An arginine stands among the acidic side chains of a largely helical patch on the target, a tautomerase-like protein from Natrialbaceae. The binder modelled against this patch is a nanobody. Every structure and outcome described here is computed, and none comes from a binding measurement.

Target sequence: MPLLQFDTTLSLSPDQKEAFADRVTAIYTEEMATTAGHVAVTIREHESAALHLGRAVEGPLCFLDAEIRRGRPFERKRAFALETMAFVGDRFDVPDENMKVVFTEHRGESMMGVDRVGGEWDGSGGGDGANGGE

Starting nanobody: DVQLVESGGGVVQPGGSLRLSCVASGYLSDLFVVGWYRQAPGKEREKVAHIYNRGITIYADSAKGRFTISRDESKNTVYLQMNSLRPEDTAAYYCRARHLGVLDAYWGQGTLVTVSS

A model of the two together, with the target as the first chain:
């Protein structure tokens, strides 16, 4: 049930946006032990003046606010964050100093699609919801 | 297409050391993450250590303090130095990598590590 919200000064073609979302979804499903069907990715592009990070060096900026269910171990969250930043940095030449990931964690029932309401993540590996399955 | 070839496995006594190597057929820099996984008989494959192009490393709790992952770009090789080996480290060890241009991960064929008296 994640909503992965990117804010960036990158300028991506439609094909690059598709590839970006596909890669981020693949990293998320592997590292967070879930399925792709309810993984949402948004890519919000900004002019350079609209984004700021105090430590940033010259180059593009890329921020991720990962809206996820609570309950995953820190090591899974860290693996997802590091692999995503490694991809973005290497693929699009974004400096390490210019990237940030934040996790915003929710109770599972605060996250839903038309077909199900989320549950707390319980380590089953099958989905984002203990009650909803996937 | 990338091929990964592991080597350096073998039989070692408890407390011993081994150095595993994973040689990539393509440029190592195109593999934005390379890692070692292991699978003991009857168990699920588990992550051991990962290294990223920028030198960041992640270790499983079972490996921290005993294992070191490193890369040598000139040899297209990622190493796993395993020290203070224990019988529970006995497993097939697999190299895994992700390429920037390919969605699926690449896996090596594995190298066997046996820790026994």
């Amino acid at each position: 049930m994640p909503l992965l919200q990117f804010d960036t000064t990158l300028s991506l073609s439609p094909d690059q946006k598709e590839a970006f979302a596909d890669r981020v979804t693949a990293i998320y499903t592997e590292e967070m032990a879930t399925t792709a069907g309810h993984v949402a990715v948004t890519i919000r592009e900004h002019e350079s003046a609209a984004l700021h990070l105090g430590r940033a060096v010259e180059g593009p900026l890329c921020f991720l606010d990962a809206e996820i269910r609570r309950g995953r171990p820190f090591e899974r969250k860290r693996a997802f964050a590091l692999e995503t930043m490694a991809f973005v940095g290497d693929r699009f030449d974004v400096p390490d100093e210019n990237m940030k990931v934040v996790f915003t964690e929710h109770r599972g029932e605060s996250m839903m699609g038309v077909d199900r309401v989320g549950g707390e993540w319980d380590g089953s590996g099958g989905g984002d919801g203990a009650n909803g399955g996937e | 297409d990338v091929q990964l070839v592991e080597s350096g496995g073998g039989v070692v006594q408890p407390g011993g050391s081994l150095r595993l190597s994973c040689v990539a057929s393509g440029y190592l820099s195109d593999l934005f993450v390379v890692g070692w996984y292991r699978q003991a008989p009857g168990k699920e494959r588990e992550k051991v250590a990962h290294i990223y192009n920028r030198g960041i490393t992640i270790y499983a709790d079972s490996a921290k303090g005993r294992f070191t992952i490193s890369r040598d770009e000139s040899k297209n090789t990622v190493y796993l130095q395993m020290n203070s080996l224990r019988p529970e480290d006995t497993a097939a060890y697999y190299c895994r990598a992700r390429h920037l241009g390919v969605l699926d991960a690449y896996w090596g064929q594995g190298t066997l590590v046996t820790v026994s008296s």

Numbering runs sequentially along each chain and follows no antibody scheme. Mutations are always in the binder, and each variant is compared with the parent sequence, the best design up to that point.

## Histidine and tyrosine in CDR3

What does R96->H + L103->Y do? Predicted affinity falls sharply. In the parent sequence, R96 forms salt bridges with target E30 and E83, while L103 rests against target D22, R23 and A26. The variant cannot be placed reliably, so its contacts are unknown. Mostly neutral histidine may serve the glutamates poorly, but either mutation could be responsible.

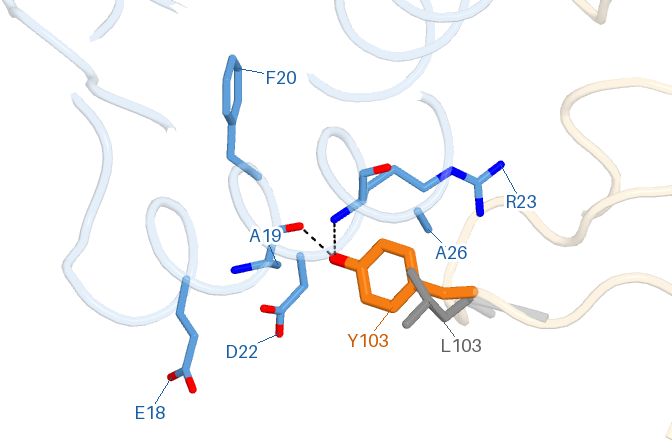
L103->Y near target D22, R23 and A26, with the old side chain gray, the new one orange and target residues blue. Each close-up shows one of several predicted models, with close polar atoms joined by dashes; the text goes by what most predictions agree on, which may be fewer bonds.

## Serine at 52

How does Y52->S fare? It ranks far worse. The CDR2 tyrosine lies across target L82, E83 and A86, and the serine variant has no dependable binding geometry. Serine is probably too small to cover this stretch of helix.

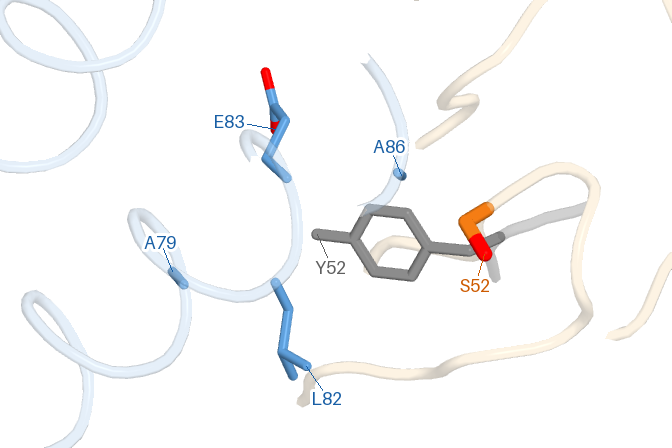
Y52->S beside target A79, L82, E83 and A86.

## Glutamate at 103

What follows from L103->E? Predicted affinity decreases greatly, and the modelled complex becomes uncertain. Glutamate could in principle pair with target R23, but the leucine also touches target D22 and A26. A negative charge plausibly suits those neighbours less well than a nonpolar surface does.

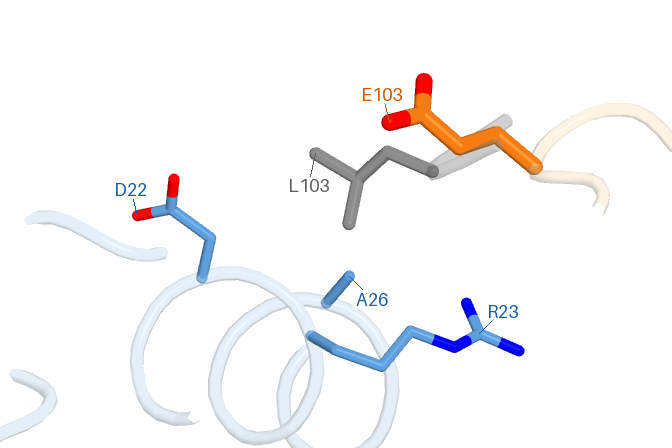
L103->E with target D22, R23 and A26.

## Positions 52 and 56

Where does Y52->Q + I56->L rank? Far worse than the parent sequence, with no trustworthy placement. Within CDR2, I56 only grazes target L82, whereas Y52 lies against the helix. Loss of the aromatic ring would explain both this result and Y52->S, although a cost from L56 cannot be excluded.

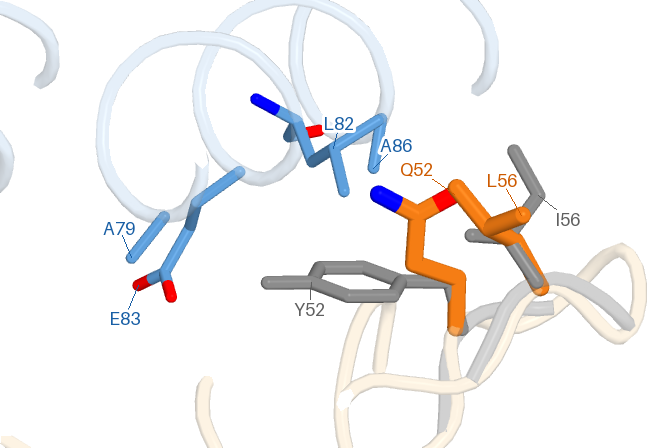
Y52->Q + I56->L overlaid on the parent pose, near target L82, E83 and A86.

## Neighbours in CDR2

What happens with N53->Y + R54->S? Predicted affinity falls steeply. Binder N53 hydrogen-bonds to target D90. Binder R54 pairs with target D90 and D96 and hydrogen-bonds to the backbone of target G89 and V94. The new contacts are unresolved, but serine lacks arginine's reach and charge, and the bulky tyrosine may add a penalty.

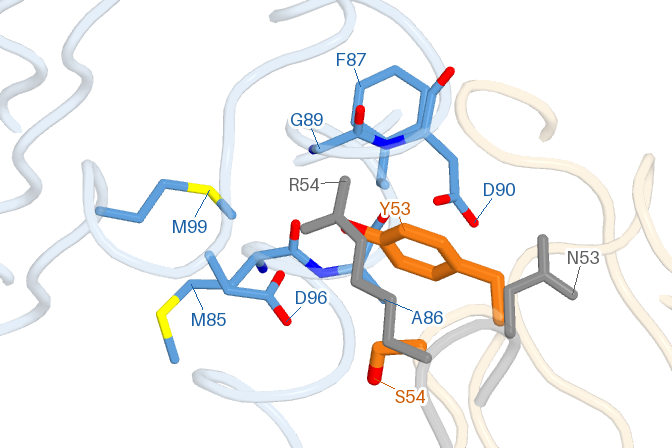
N53->Y + R54->S laid onto the parent pose, with target G89, D90 and D96.

## Serine at 102

Does V102->S change the ranking? Yes, the variant ranks far worse and has no clear position on the target. In CDR3, V102 hydrogen-bonds to target R23 through its backbone, which serine could also do. The contacts therefore do not explain this result.

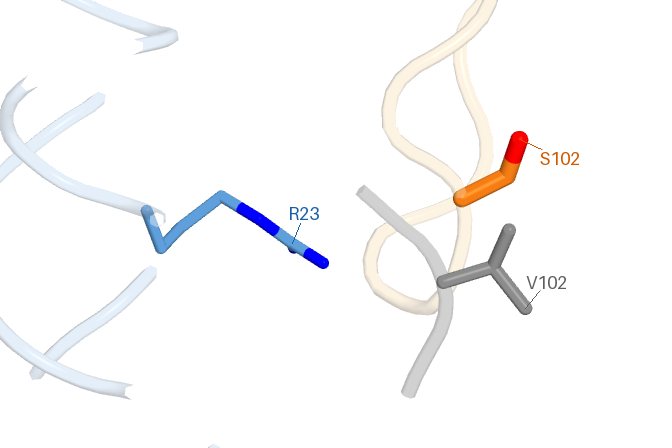
V102->S next to target R23.

## Leucine in CDR1

What is the effect of F32->L? Predicted affinity decreases markedly. Binder F32 nestles against target R23, A86, F87 and D90, and no convincing complex emerges with leucine. Since both side chains are hydrophobic, the ring's size or flat shape may be what matters.

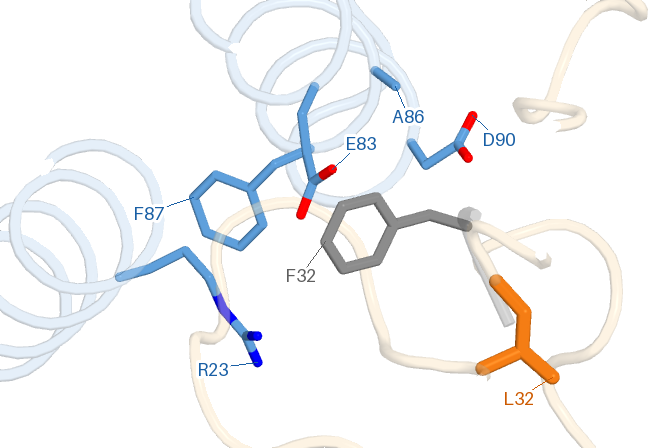
F32->L superimposed on the parent pose, among target R23, A86, F87 and D90.

## Positions 58 and 100

How does I58->R + L100->S compare? It ranks much worse, and its interface is undefined. I58 in CDR2 touches target R78 and L82, while L100 in CDR3 meets target F87, D90 and R91. The new arginine might be repelled by target R78, and serine offers little nonpolar surface, but these effects cannot be separated.

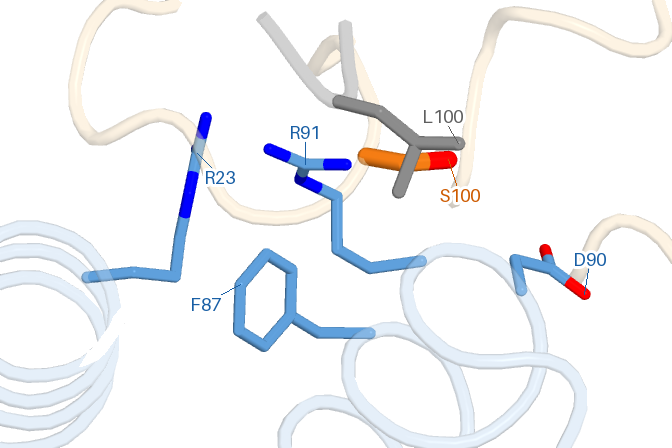
L100->S placed on the parent pose, with target R23, F87, D90 and R91.

## Positions 53 and 100

What comes of N53->R + L100->N? Predicted affinity falls a long way. An arginine might replace binder N53's hydrogen bond to target D90 with a salt bridge, but no reliable structure supports this. Position 100 again turns polar beside target F87, a possible cost shared with the previous variant.

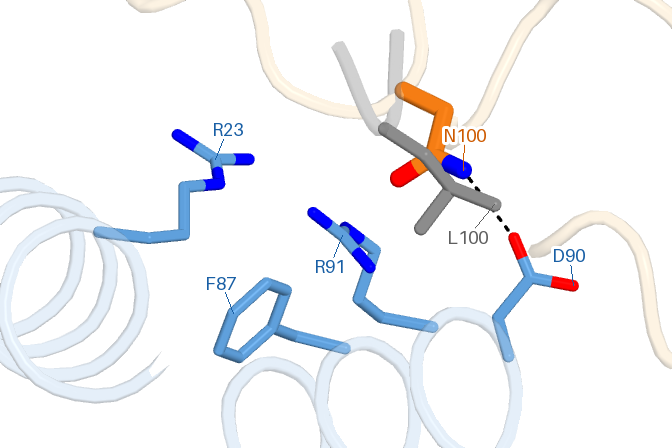
L100->N facing target R23, F87, D90 and R91.

## The CDR3 arginines

How does the design respond to R96->T + R98->H? It ranks far worse, without a credible docked arrangement. Both arginines form salt bridges with target E30 and E83. Losing that attraction probably outweighs any relief of the repulsion between binder R98 and nearby target R23.

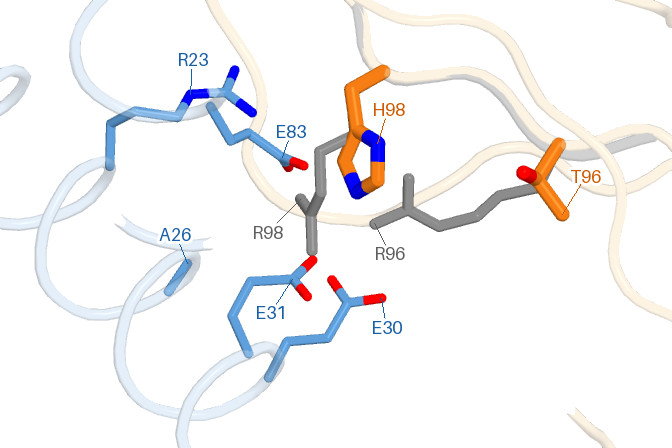
R96->T + R98->H overlaid on the parent pose, near target R23, E30 and E83.

## Proline and serine in CDR2

What about R54->P + Y59->S? Predicted affinity decreases sharply, leaving the new contacts uncertain. Binder Y59 has no lasting contact with the target, so suspicion rests on the loss of R54's salt bridges and hydrogen bonds. Proline's restricted backbone, or the missing tyrosine, could also disturb the nanobody itself.

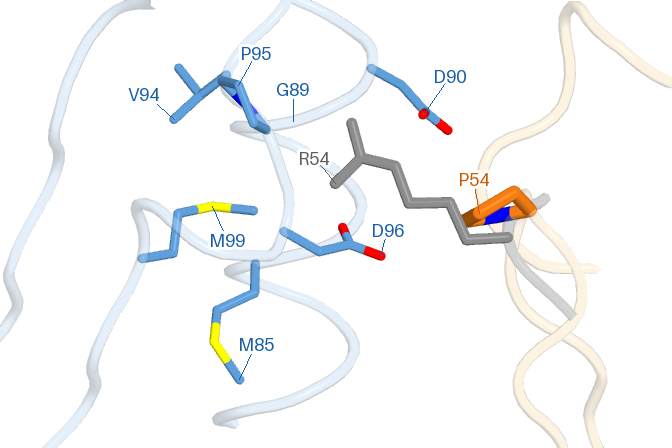
R54->P laid onto the parent pose, beside target G89, D90, V94 and D96.

## Positions 32 and 57

Where does F32->T + T57->S leave the design? It ranks much worse and cannot be positioned with confidence. T57 in CDR2 merely brushes target R78. Removing the F32 ring is the likelier cause, given that F32->L alone also ranks far worse.

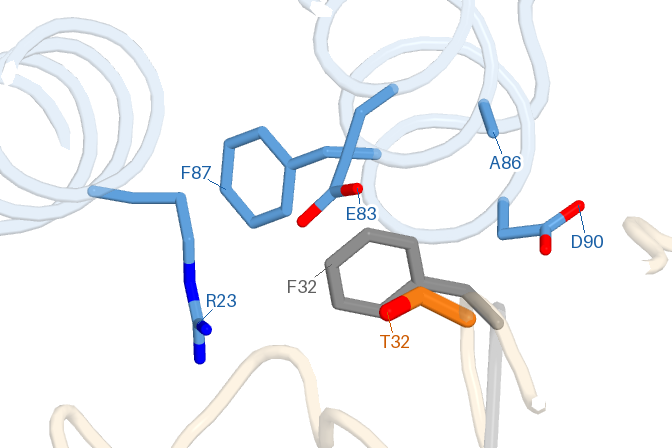
F32->T on the parent pose, with target R23, A86, F87 and D90.

## Positions 58 and 98

What does I58->M + R98->G bring? A large fall in predicted affinity, with no well-defined complex. Glycine cannot reproduce binder R98's salt bridges to target E30 and E83, and it may loosen CDR3. Methionine keeps position 58 nonpolar beside target L82, but its own effect is unknown.

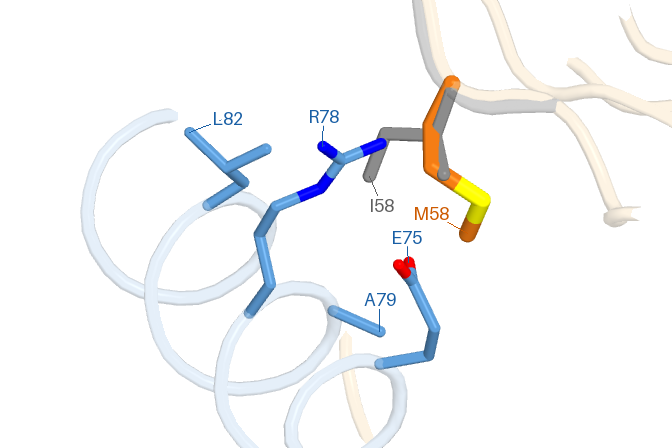
I58->M superimposed on the parent pose, near target R78, A79 and L82.

## Valine at 100

How does L100->V fare? Predicted affinity rises greatly, and this variant replaces the starting design as the parent sequence. Valine keeps leucine's packing against target F87, D90 and R91, although the backbone hydrogen bond to target R23 is absent in this model. Elsewhere, binder I58 gains contact with target A79, and binder L103 loses contact with target A26.

These shifts alone do not explain so large a gain. A shorter side chain that is still nonpolar may let the nanobody settle more comfortably. That reading is compatible with the far worse ranking of the variants carrying polar serine or asparagine here, though each of those has a second mutation.

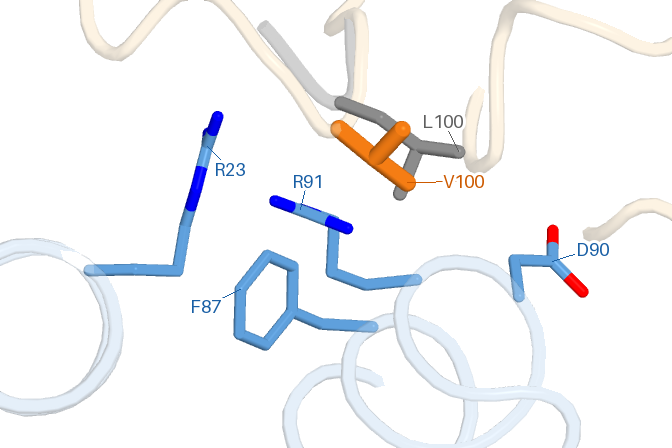
L100->V among target R23, F87, D90 and R91.

## Positions 53 and 56

What happens with N53->L + I56->W? Predicted affinity increases, and both mutations join V100 in the parent sequence. In CDR2, leucine gives up asparagine's hydrogen bond to target D90 but still leans on that residue. Where isoleucine touches only target L82, tryptophan spreads over target L82, M85, A86 and D96. The broad ring's extra coverage plausibly drives the gain, but neither mutation is tested alone.

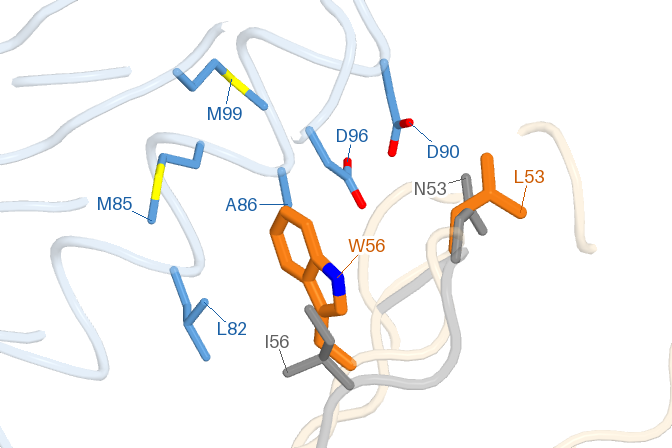
N53->L + I56->W with target L82, M85, A86, D90 and D96.

## Positions 54 and 98

What is the effect of R54->K + R98->L? The variant ranks far worse, so the parent sequence stands. Its contacts cannot be read with confidence. Lysine retains the charge facing target D90 and D96, but lacks the forked tip that may let arginine also reach the backbone of target G89 and V94. Leucine removes a charge that pairs with target E30 and E83. Either loss could account for the result.

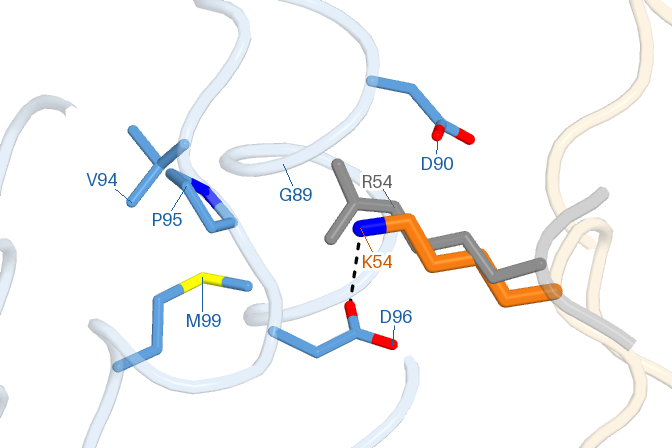
R54->K beside target G89, D90, V94 and D96.

## The resulting design

The best design carries N53->L + I56->W + L100->V. It ranks far better than the start, and its interface is predicted with confidence.

Final sequence: DVQLVESGGGVVQPGGSLRLSCVASGYLSDLFVVGWYRQAPGKEREKVAHIYLRGWTIYADSAKGRFTISRDESKNTVYLQMNSLRPEDTAAYYCRARHVGVLDAYWGQGTLVTVSS

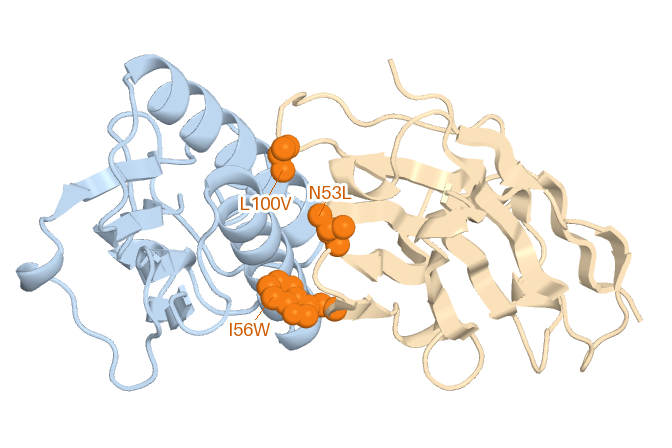
The whole final complex, with the target pale blue, the binder pale orange and the mutated side chains L53, W56 and V100 as orange spheres.

What does this target want from a binder? The predictions favor positive side chains opposite its acidic ones. In the final model, binder R54 pairs with target D90 and D96, R96 with target E30, R98 with target E30 and E83, and framework K47 with target E31. Target R23 is held by hydrogen bonds to the CDR3 backbone at H99, V102 and, once again, V100.

They also favor aromatic cover along the target helix from L82 to D90, supplied by binder F32, Y52 and W56, the last evaluated only together with L53. Binder position 100 does best with compact, nonpolar valine, which ends up against target D90 and R91, and position 103 with leucine against target D22 and R23.

The predictions argue against removing the rings at binder positions 32 and 52, or placing serine at 102 or glutamate at 103. On the less direct evidence of paired mutations, they also discourage polar side chains at 100 and any of the tested replacements for the arginines at 54, 96 and 98.